# Side-chain swaps in a nanobody against a bacterial copper-binding protein

The site on this copper-binding protein from Pseudomonadota posed a problem of mixed chemistry. Methionines and other nonpolar residues lay across its loops and strands, interspersed with acidic and basic side chains. A binder had to cover the greasy surface while leaving the charged groups with either a partner or access to water.

Target sequence: MLSVTAAAWTPGAFAQAAPANQAAAPASADLTDGEIRKVDKTTGKITIKHGRIKHLDMPAMTMVFQARDATLLDKVQAGDKVRFGADKDGEKLIVTDIQPIR

Starting nanobody: DVQLVESGGGLVQPGGSLRLSCAYSGSIYRINTVDWYRQAPGKERELVAGIAFGVDGYADSTNYADSVKGRFTISRDSAKNTVYLQMNSLKPEDTAVYYCNARVFRSARMYSYWGQGTQVTVSS

Predicted starting complex, target first:
Amino acid sequence: MLSVTAAAWTPGAFAQAAPANQAAAPASADLTDGEIRKVDKTTGKITIKHGRIKHLDMPAMTMVFQARDATLLDKVQAGDKVRFGADKDGEKLIVTDIQPIR
Amino acid sequence: DVQLVESGGGLVQPGGSLRLSCAYSGSIYRINTVDWYRQAPGKERELVAGIAFGVDGYADSTNYADSVKGRFTISRDSAKNTVYLQMNSLKPEDTAVYYCNARVFRSARMYSYWGQGTQVTVSS
Repeated sequence: MLSVTAAAWTPGAFAQAAPANQAAAPASADLTDGEIRKVDKTTGKITIKHGRIKHLDMPAMTMVFQARDATLLDKVQAGDKVRFGADKDGEKLIVTDIQPIR
Repeated sequence: DVQLVESGGGLVQPGGSLRLSCAYSGSIYRINTVDWYRQAPGKERELVAGIAFGVDGYADSTNYADSVKGRFTISRDSAKNTVYLQMNSLKPEDTAVYYCNARVFRSARMYSYWGQGTQVTVSS
């Protein structure tokens, strides 16, 4: 195996993309606007009326997500406007971050 | 459970048109979205167009990859349980296997069902 094989893929772009520019942007680039419709702290689930989630090919709709961390649900209540991160783990839809909109 | 059958693929010259059909059956009242993806040889599967089924009197909503906007149109005929992809002004780079995908969202889960694919070849 040659060290150049990793370089052949994208030597300068990979090094710069991974540590610097993508790390600075991911939170805003992956976040989706939404309105909290329901918070269920017992099950750890949250219902969000959200805009399009491009990285999940998911259209604007109202959906139930599983909070990755129960403390995310402490920051919000029904009616709140938010920006949130969503991701998929197998078939499970998860919320990775929630930022209330002031 | 949802089953999908694609049809309408074929060989066409550049500038030509094809209409793909995606007939869905089974638990169809639970379908939330139907999307068309394509996969060209040596490339990753990519989203081409999507339609989210409207509920509670709302219209369906559609979305398109930038590479097909203005040329492709996704639509549905709910009486025939079919989603169409009208492909106009076809280019050689549109050559791919086209797949339809139905998604059902329930209880913080996403269930995805795929058709078998239909070949579209754009060649002079």

Residues are numbered sequentially along each chain, not by an antibody scheme. All structures and binding effects here were computed, and however reasonable they look, none was measured.

In the starting model, the binder's CDR3 made most of the contacts. Its Phe105 lay against the target's Met58, Met61, Met63 and Leu93, while its Ala108 and Met110 formed backbone hydrogen bonds with the target's Leu93 and Glu91, respectively. The binder's Thr33 and Ala52 met target Pro59, and its Tyr37 hydrogen-bonded to target Asp57. Each variant was compared with the reference, meaning the best design up to that point.

## S107D and M110I

This pair of CDR3 swaps came out ahead of the starting design in the prediction. Binder Ser107 had only grazed target Lys45, whereas Asp107 formed a salt bridge with it. Ile110 kept the methionine's contacts with target Lys88 and Leu93 and its backbone bond to Glu91. The binder moved somewhat, losing the bond from its Tyr37 to target Asp57 and the contact between its Phe105 and target Leu93.

Either the new charge pair or the strand-favoring, branched isoleucine could have helped. Both swaps were carried into the new reference.

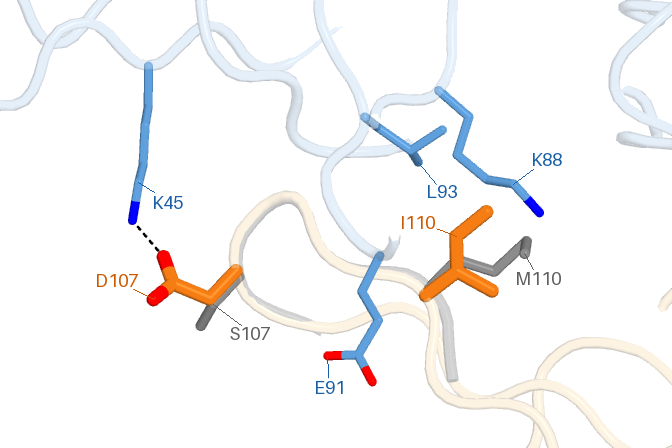
S107D and M110I are shown near target Lys45, Lys88, Glu91 and Leu93, with old side chains in gray, new ones in orange and target residues in blue. In every panel, a dashed line is a polar contact in that particular model; some don't hold up in repeat predictions, and the text doesn't count them.

## Y58F and A108K

Combining Y58F in CDR2 with A108K in CDR3 gave a variant predicted to bind much more weakly. In the reference, binder Tyr58 rested on target Ala60, and binder Ala108 sat against target Val64 and Phe65 while bonding to the backbone of Leu93. The variant could not be placed reliably, so its contacts were unknown. A long, charged lysine might have suited that nonpolar spot poorly, but this pair alone could not separate the two swaps.

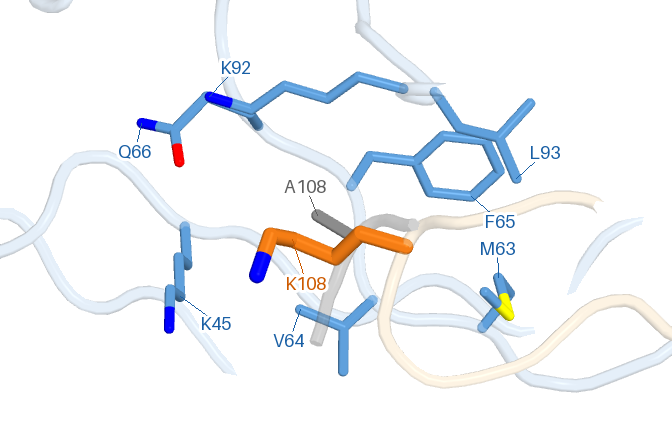
A108K is shown with target residues including Lys45, Val64, Phe65 and Leu93.

## A108Y

Tyrosine at binder position 108 came out behind in the prediction. It kept the backbone bond to target Leu93 and the contacts with Val64 and Phe65, and also reached Lys45, Gln66 and Lys92. Touching more of the target therefore brought no benefit. A small side chain probably fitted more comfortably where the two backbones approached each other.

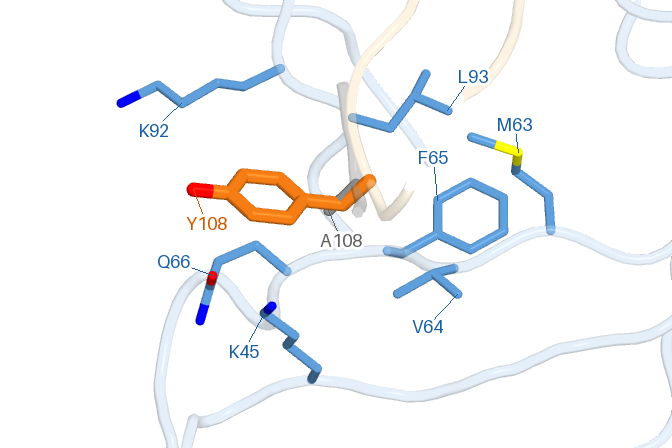
A108Y is shown among target Lys45, Val64, Phe65, Gln66, Lys92 and Leu93.

## Y58F

On its own, Y58F left predicted binding essentially unchanged and was not kept. With a shift in the binder's position, the ring left target Ala60 and only brushed Thr62. The hydroxyl seemed dispensable, which pointed to A108K as the likelier cause of the earlier pair's large loss.

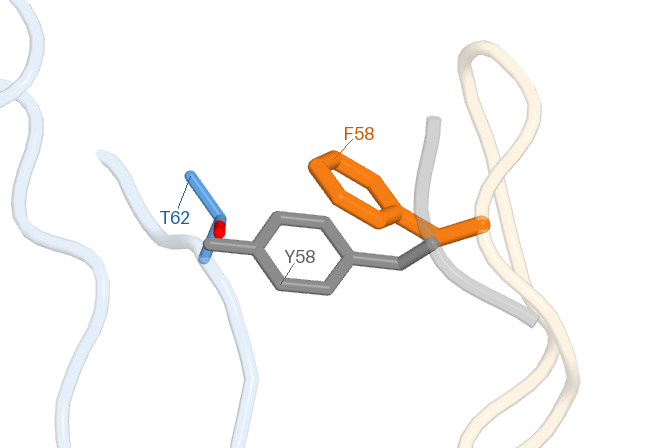
Y58F is shown near target Thr62, with the old binder overlaid on the new pose.

## D107P

The D107P variant was predicted to bind more tightly and became the reference. Binder Pro107 gave up the aspartate's salt bridge to target Lys45 and leaned on Val64 instead. As the binder resettled, its Tyr37 regained the hydrogen bond to target Asp57, which its Leu47 now touched too. Binder Arg103 lost its packing against Asp57, and binder Arg109 lost its salt bridge to target Glu91.

Exposed salt bridges often contribute little, because water already solvates both partners well. Proline may have offered more by stiffening CDR3 in a suitable shape.

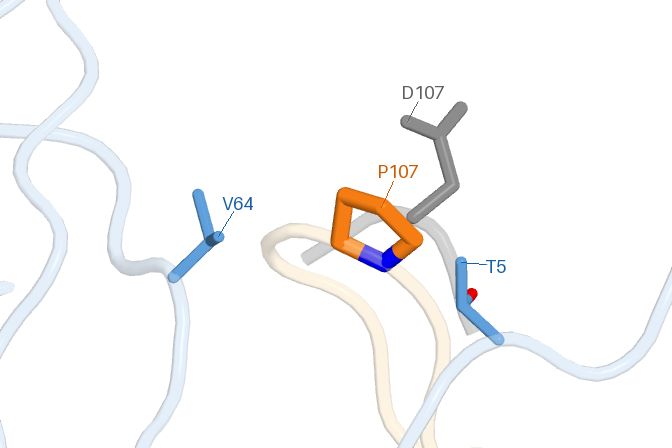
D107P is shown near target Thr5 and Val64, with the old binder overlaid on the new pose.

## I110F

The prediction put I110F far behind the reference. Binder Ile110 had nestled against target Met58, Lys88 and Leu93, with its backbone bonded to Glu91, but the phenylalanine variant had no dependable binding arrangement. Since methionine and isoleucine had both been accommodated, the broad, rigid ring was plausibly the wrong shape for this space.

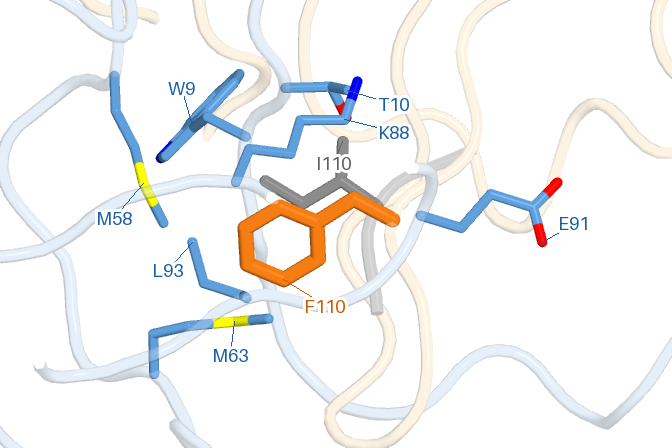
I110F is shown near target Met58, Lys88, Glu91 and Leu93, with the variant overlaid on the earlier design's pose.

## N32M

With N32M in CDR1, the binder was predicted to bind far more weakly. Its Asn32 had made no consistent contact with the target, and the methionine variant yielded no trustworthy complex, so contacts did not explain the loss. The asparagine may have supported the loop's own shape.

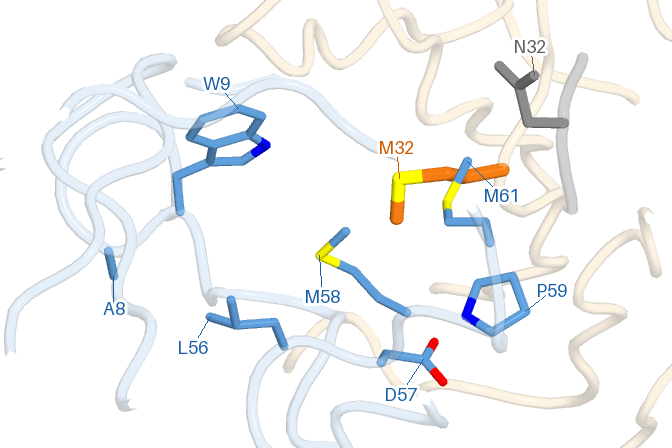
N32M is shown with target residues including Asp57, Met58, Pro59 and Met61.

## Y29A

Trimming CDR1 with Y29A came out about level in the prediction, and the reference stood. Neither tyrosine nor alanine at this binder position engaged the target consistently. Although the binder shifted, the ring appeared to contribute little.

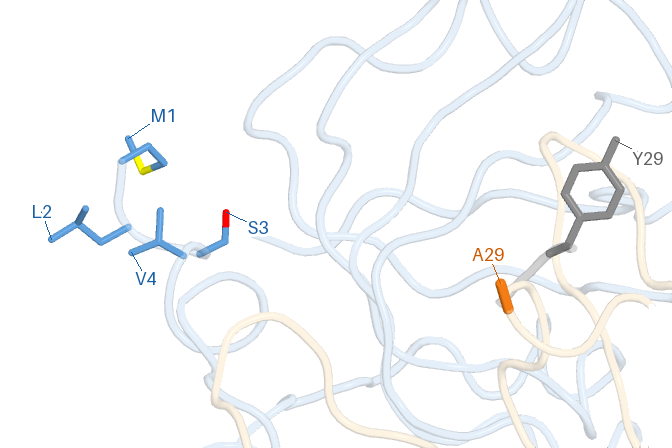
Y29A is shown near target Met1, Leu2, Ser3 and Val4.

## Y111W

Enlarging the binder's CDR3 ring with Y111W made the variant fall behind in the prediction. Tryptophan lay against target Glu91 just as tyrosine had, with some repositioning of the binder. The larger ring found no new partner, but the contacts gave no clear cause for the decline.

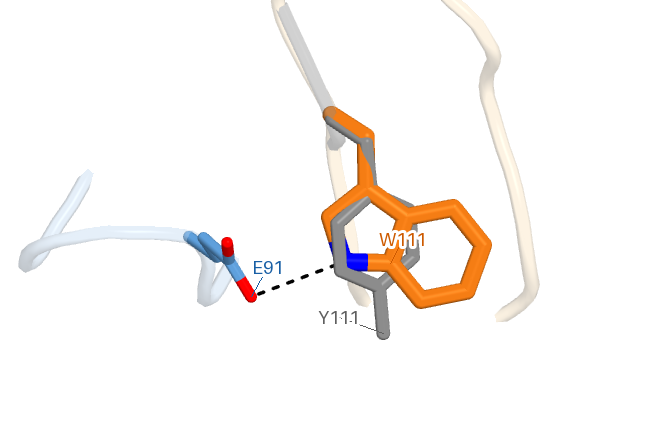
Y111W is shown beside target Glu91.

## I51A

The CDR2 swap I51A was predicted to bind more weakly. Neither side chain held a lasting contact with the target, yet the binder moved, bringing its Tyr58 against target Lys49. Isoleucine here usually packs into the nanobody's own fold, so shortening it may have loosened the support beneath CDR2.

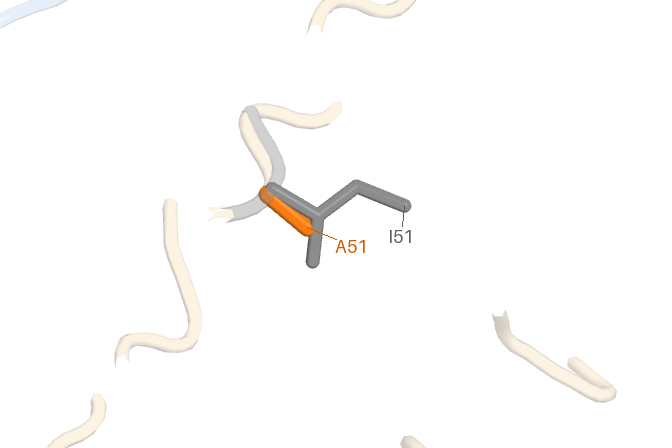
I51A is shown with the old binder overlaid on the new pose and no target residue near enough to draw.

## P107L

Replacing the CDR3 proline through P107L came out far behind in the prediction. Binder Leu107 lost the contact with target Val64 and only skimmed Lys45. In the shifted complex, binder Asn32 reached target Met61, but binder Leu47 left target Asp57, and binder Ala108 lost a backbone hydrogen bond to target Val64.

Nonpolar character alone was evidently not enough. The result supported the idea that proline helped by shaping the backbone and positioning its neighbor.

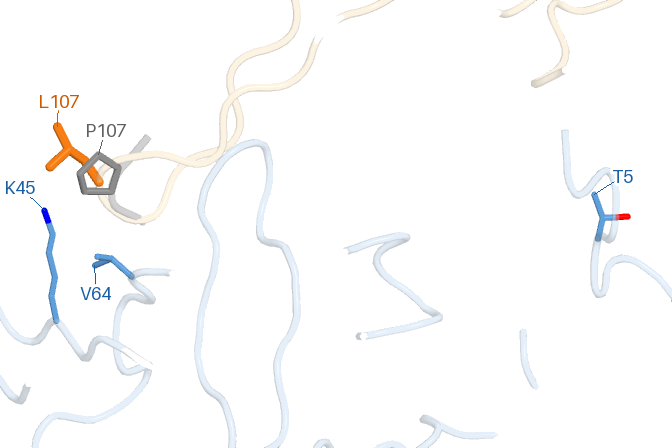
P107L is shown near target Thr5, Lys45 and Val64.

## R103K

The conservative CDR3 swap R103K was predicted to bind more tightly, making it the new reference. Binder Arg103 had hydrogen-bonded to the backbone of target Leu56 and Asp57, which Lys103 scarcely reached. The binder shifted, and its framework Asn63 gained a hydrogen bond to target Arg52. Meanwhile its Leu47, Phe105 and Ala108 lost contact with the target's Asp57, Met63 and Phe65, respectively.

The slimmer lysine kept the charge and may have let the binder settle better overall, though the contacts did not clearly account for the gain.

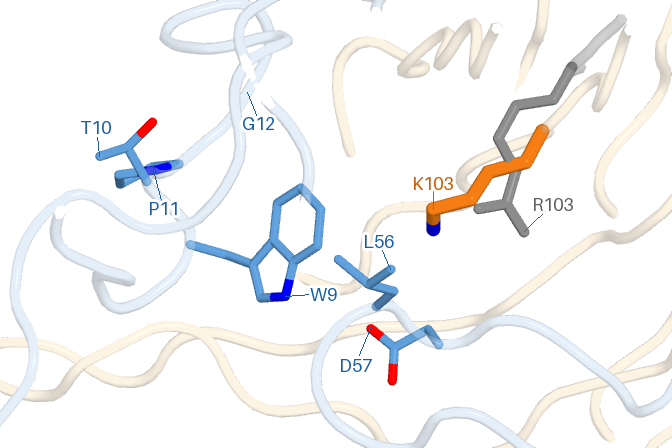
R103K is shown with target residues including Leu56 and Asp57.

## A52F

Far weaker binding was predicted for A52F in CDR2. Binder Phe52 met target Pro59, as the alanine had. The binder's Phe105 and Ala108 recovered their contacts with target Met63 and Phe65, but its Asn63 lost the bond to target Arg52. The ring may have been too bulky to let this side of the binder sit closely.

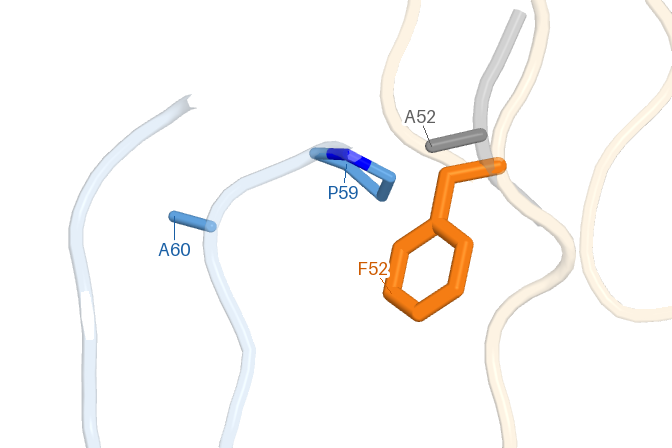
A52F is shown beside target Pro59 and Ala60.

## D35L

The CDR1 swap D35L landed far behind in the prediction. Binder Asp35 had been only marginally in touch with target Asp57, while Leu35 lay against Pro59 and Met61 in a different binding arrangement. Removing an acid near another acid might seem helpful, but the aspartate may have helped organize the binder's face, or the leucine may have disrupted the original fit.

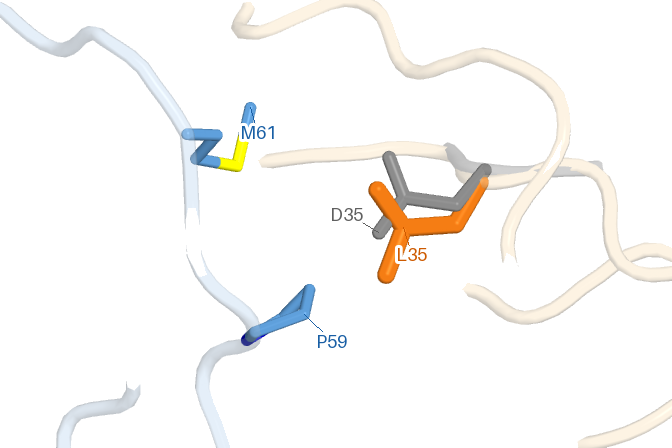
D35L is shown near target Pro59 and Met61, with the old binder overlaid on the new pose.

## D35L and A108G

Together, D35L and A108G were predicted to bind much more weakly than the reference. The binder again docked differently, with its Leu35 on target Pro59 and Met61. Its Ala108 had touched target Val64 and bonded to the backbones of Val64 and Leu93, whereas Gly108 merely grazed Lys88. Because D35L alone had caused a large loss, the glycine's own effect remained unclear.

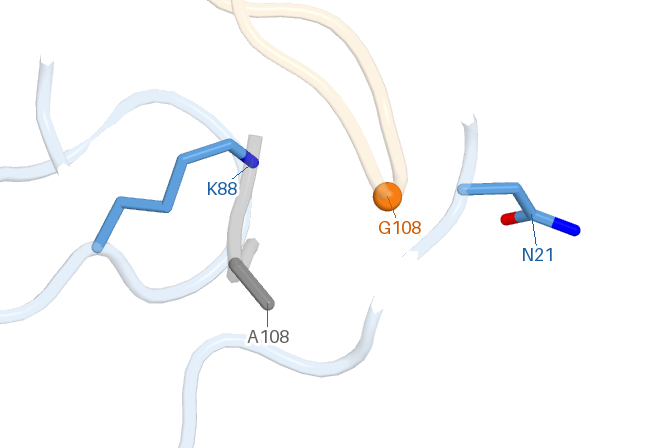
A108G is shown near target Asn21 and Lys88, with the old binder overlaid on the new pose.

## D35L and A52F

Pairing D35L with A52F also came out far behind in the prediction. In another altered arrangement, binder Leu35 met target Pro59 and Met61, while binder position 52 left Pro59 for the target's Met63 and Leu93. Both swaps found nonpolar partners, but neither offset the other's predicted cost.

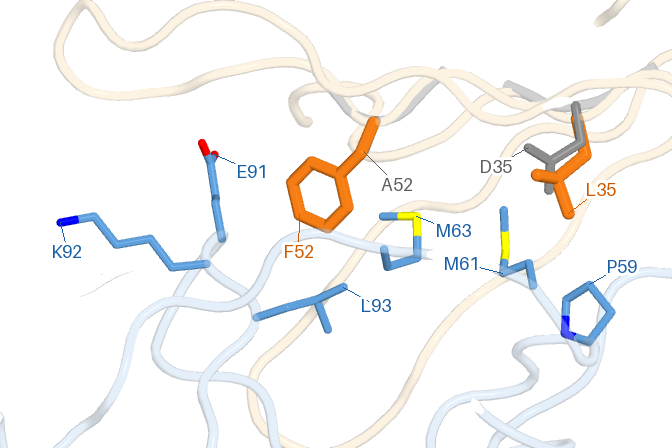
D35L and A52F are shown near target residues including Pro59, Met61, Met63 and Leu93, with the old binder overlaid on the new pose.

## The resulting design

The best design carried R103K, S107P (by way of aspartate) and M110I. It was predicted to bind far more tightly than the starting nanobody, and its interface was modelled with confidence.

Final sequence: DVQLVESGGGLVQPGGSLRLSCAYSGSIYRINTVDWYRQAPGKERELVAGIAFGVDGYADSTNYADSVKGRFTISRDSAKNTVYLQMNSLKPEDTAVYYCNAKVFRPARIYSYWGQGTQVTVSS

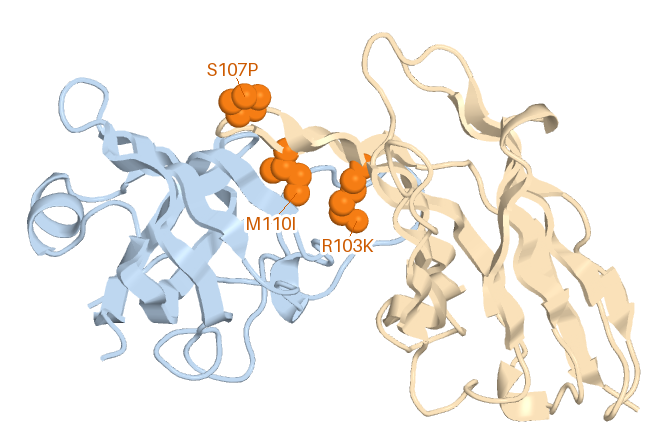
The final complex is shown with the target in pale blue, the binder in pale orange and the side chains that differ from the start as orange spheres.

## What this target wants from a binder

The predictions favored a CDR3 that paired its backbone with the target's. That meant proline at binder position 107 against target Val64, a small alanine at 108 bonding to Val64 and Leu93, and an aliphatic residue such as isoleucine at 110, touching Lys88 and Leu93 and bonding to Glu91. Lysine was preferred to arginine at binder position 103, and tyrosine to tryptophan at 111.

In the favored model, binder Phe105 covered the target's Met58, Pro59 and Met61, and the binder's small Thr33 and Ala52 flanked Pro59. Binder Tyr37 and Asn63 supplied hydrogen bonds to target Asp57 and Arg52, while binder Arg109 lay along target Glu91 and Lys92. Of these, only position 52 was varied.

The predictions disfavored large rings at binder positions 52, 108 and 110, leucine at 35 or 107, and probably lysine at 108. They also favored keeping the binder's Asn32 and Ile51, despite their lack of regular target contact. Overall, loop shape and close fit appeared to matter more than extra nonpolar bulk or exposed salt bridges.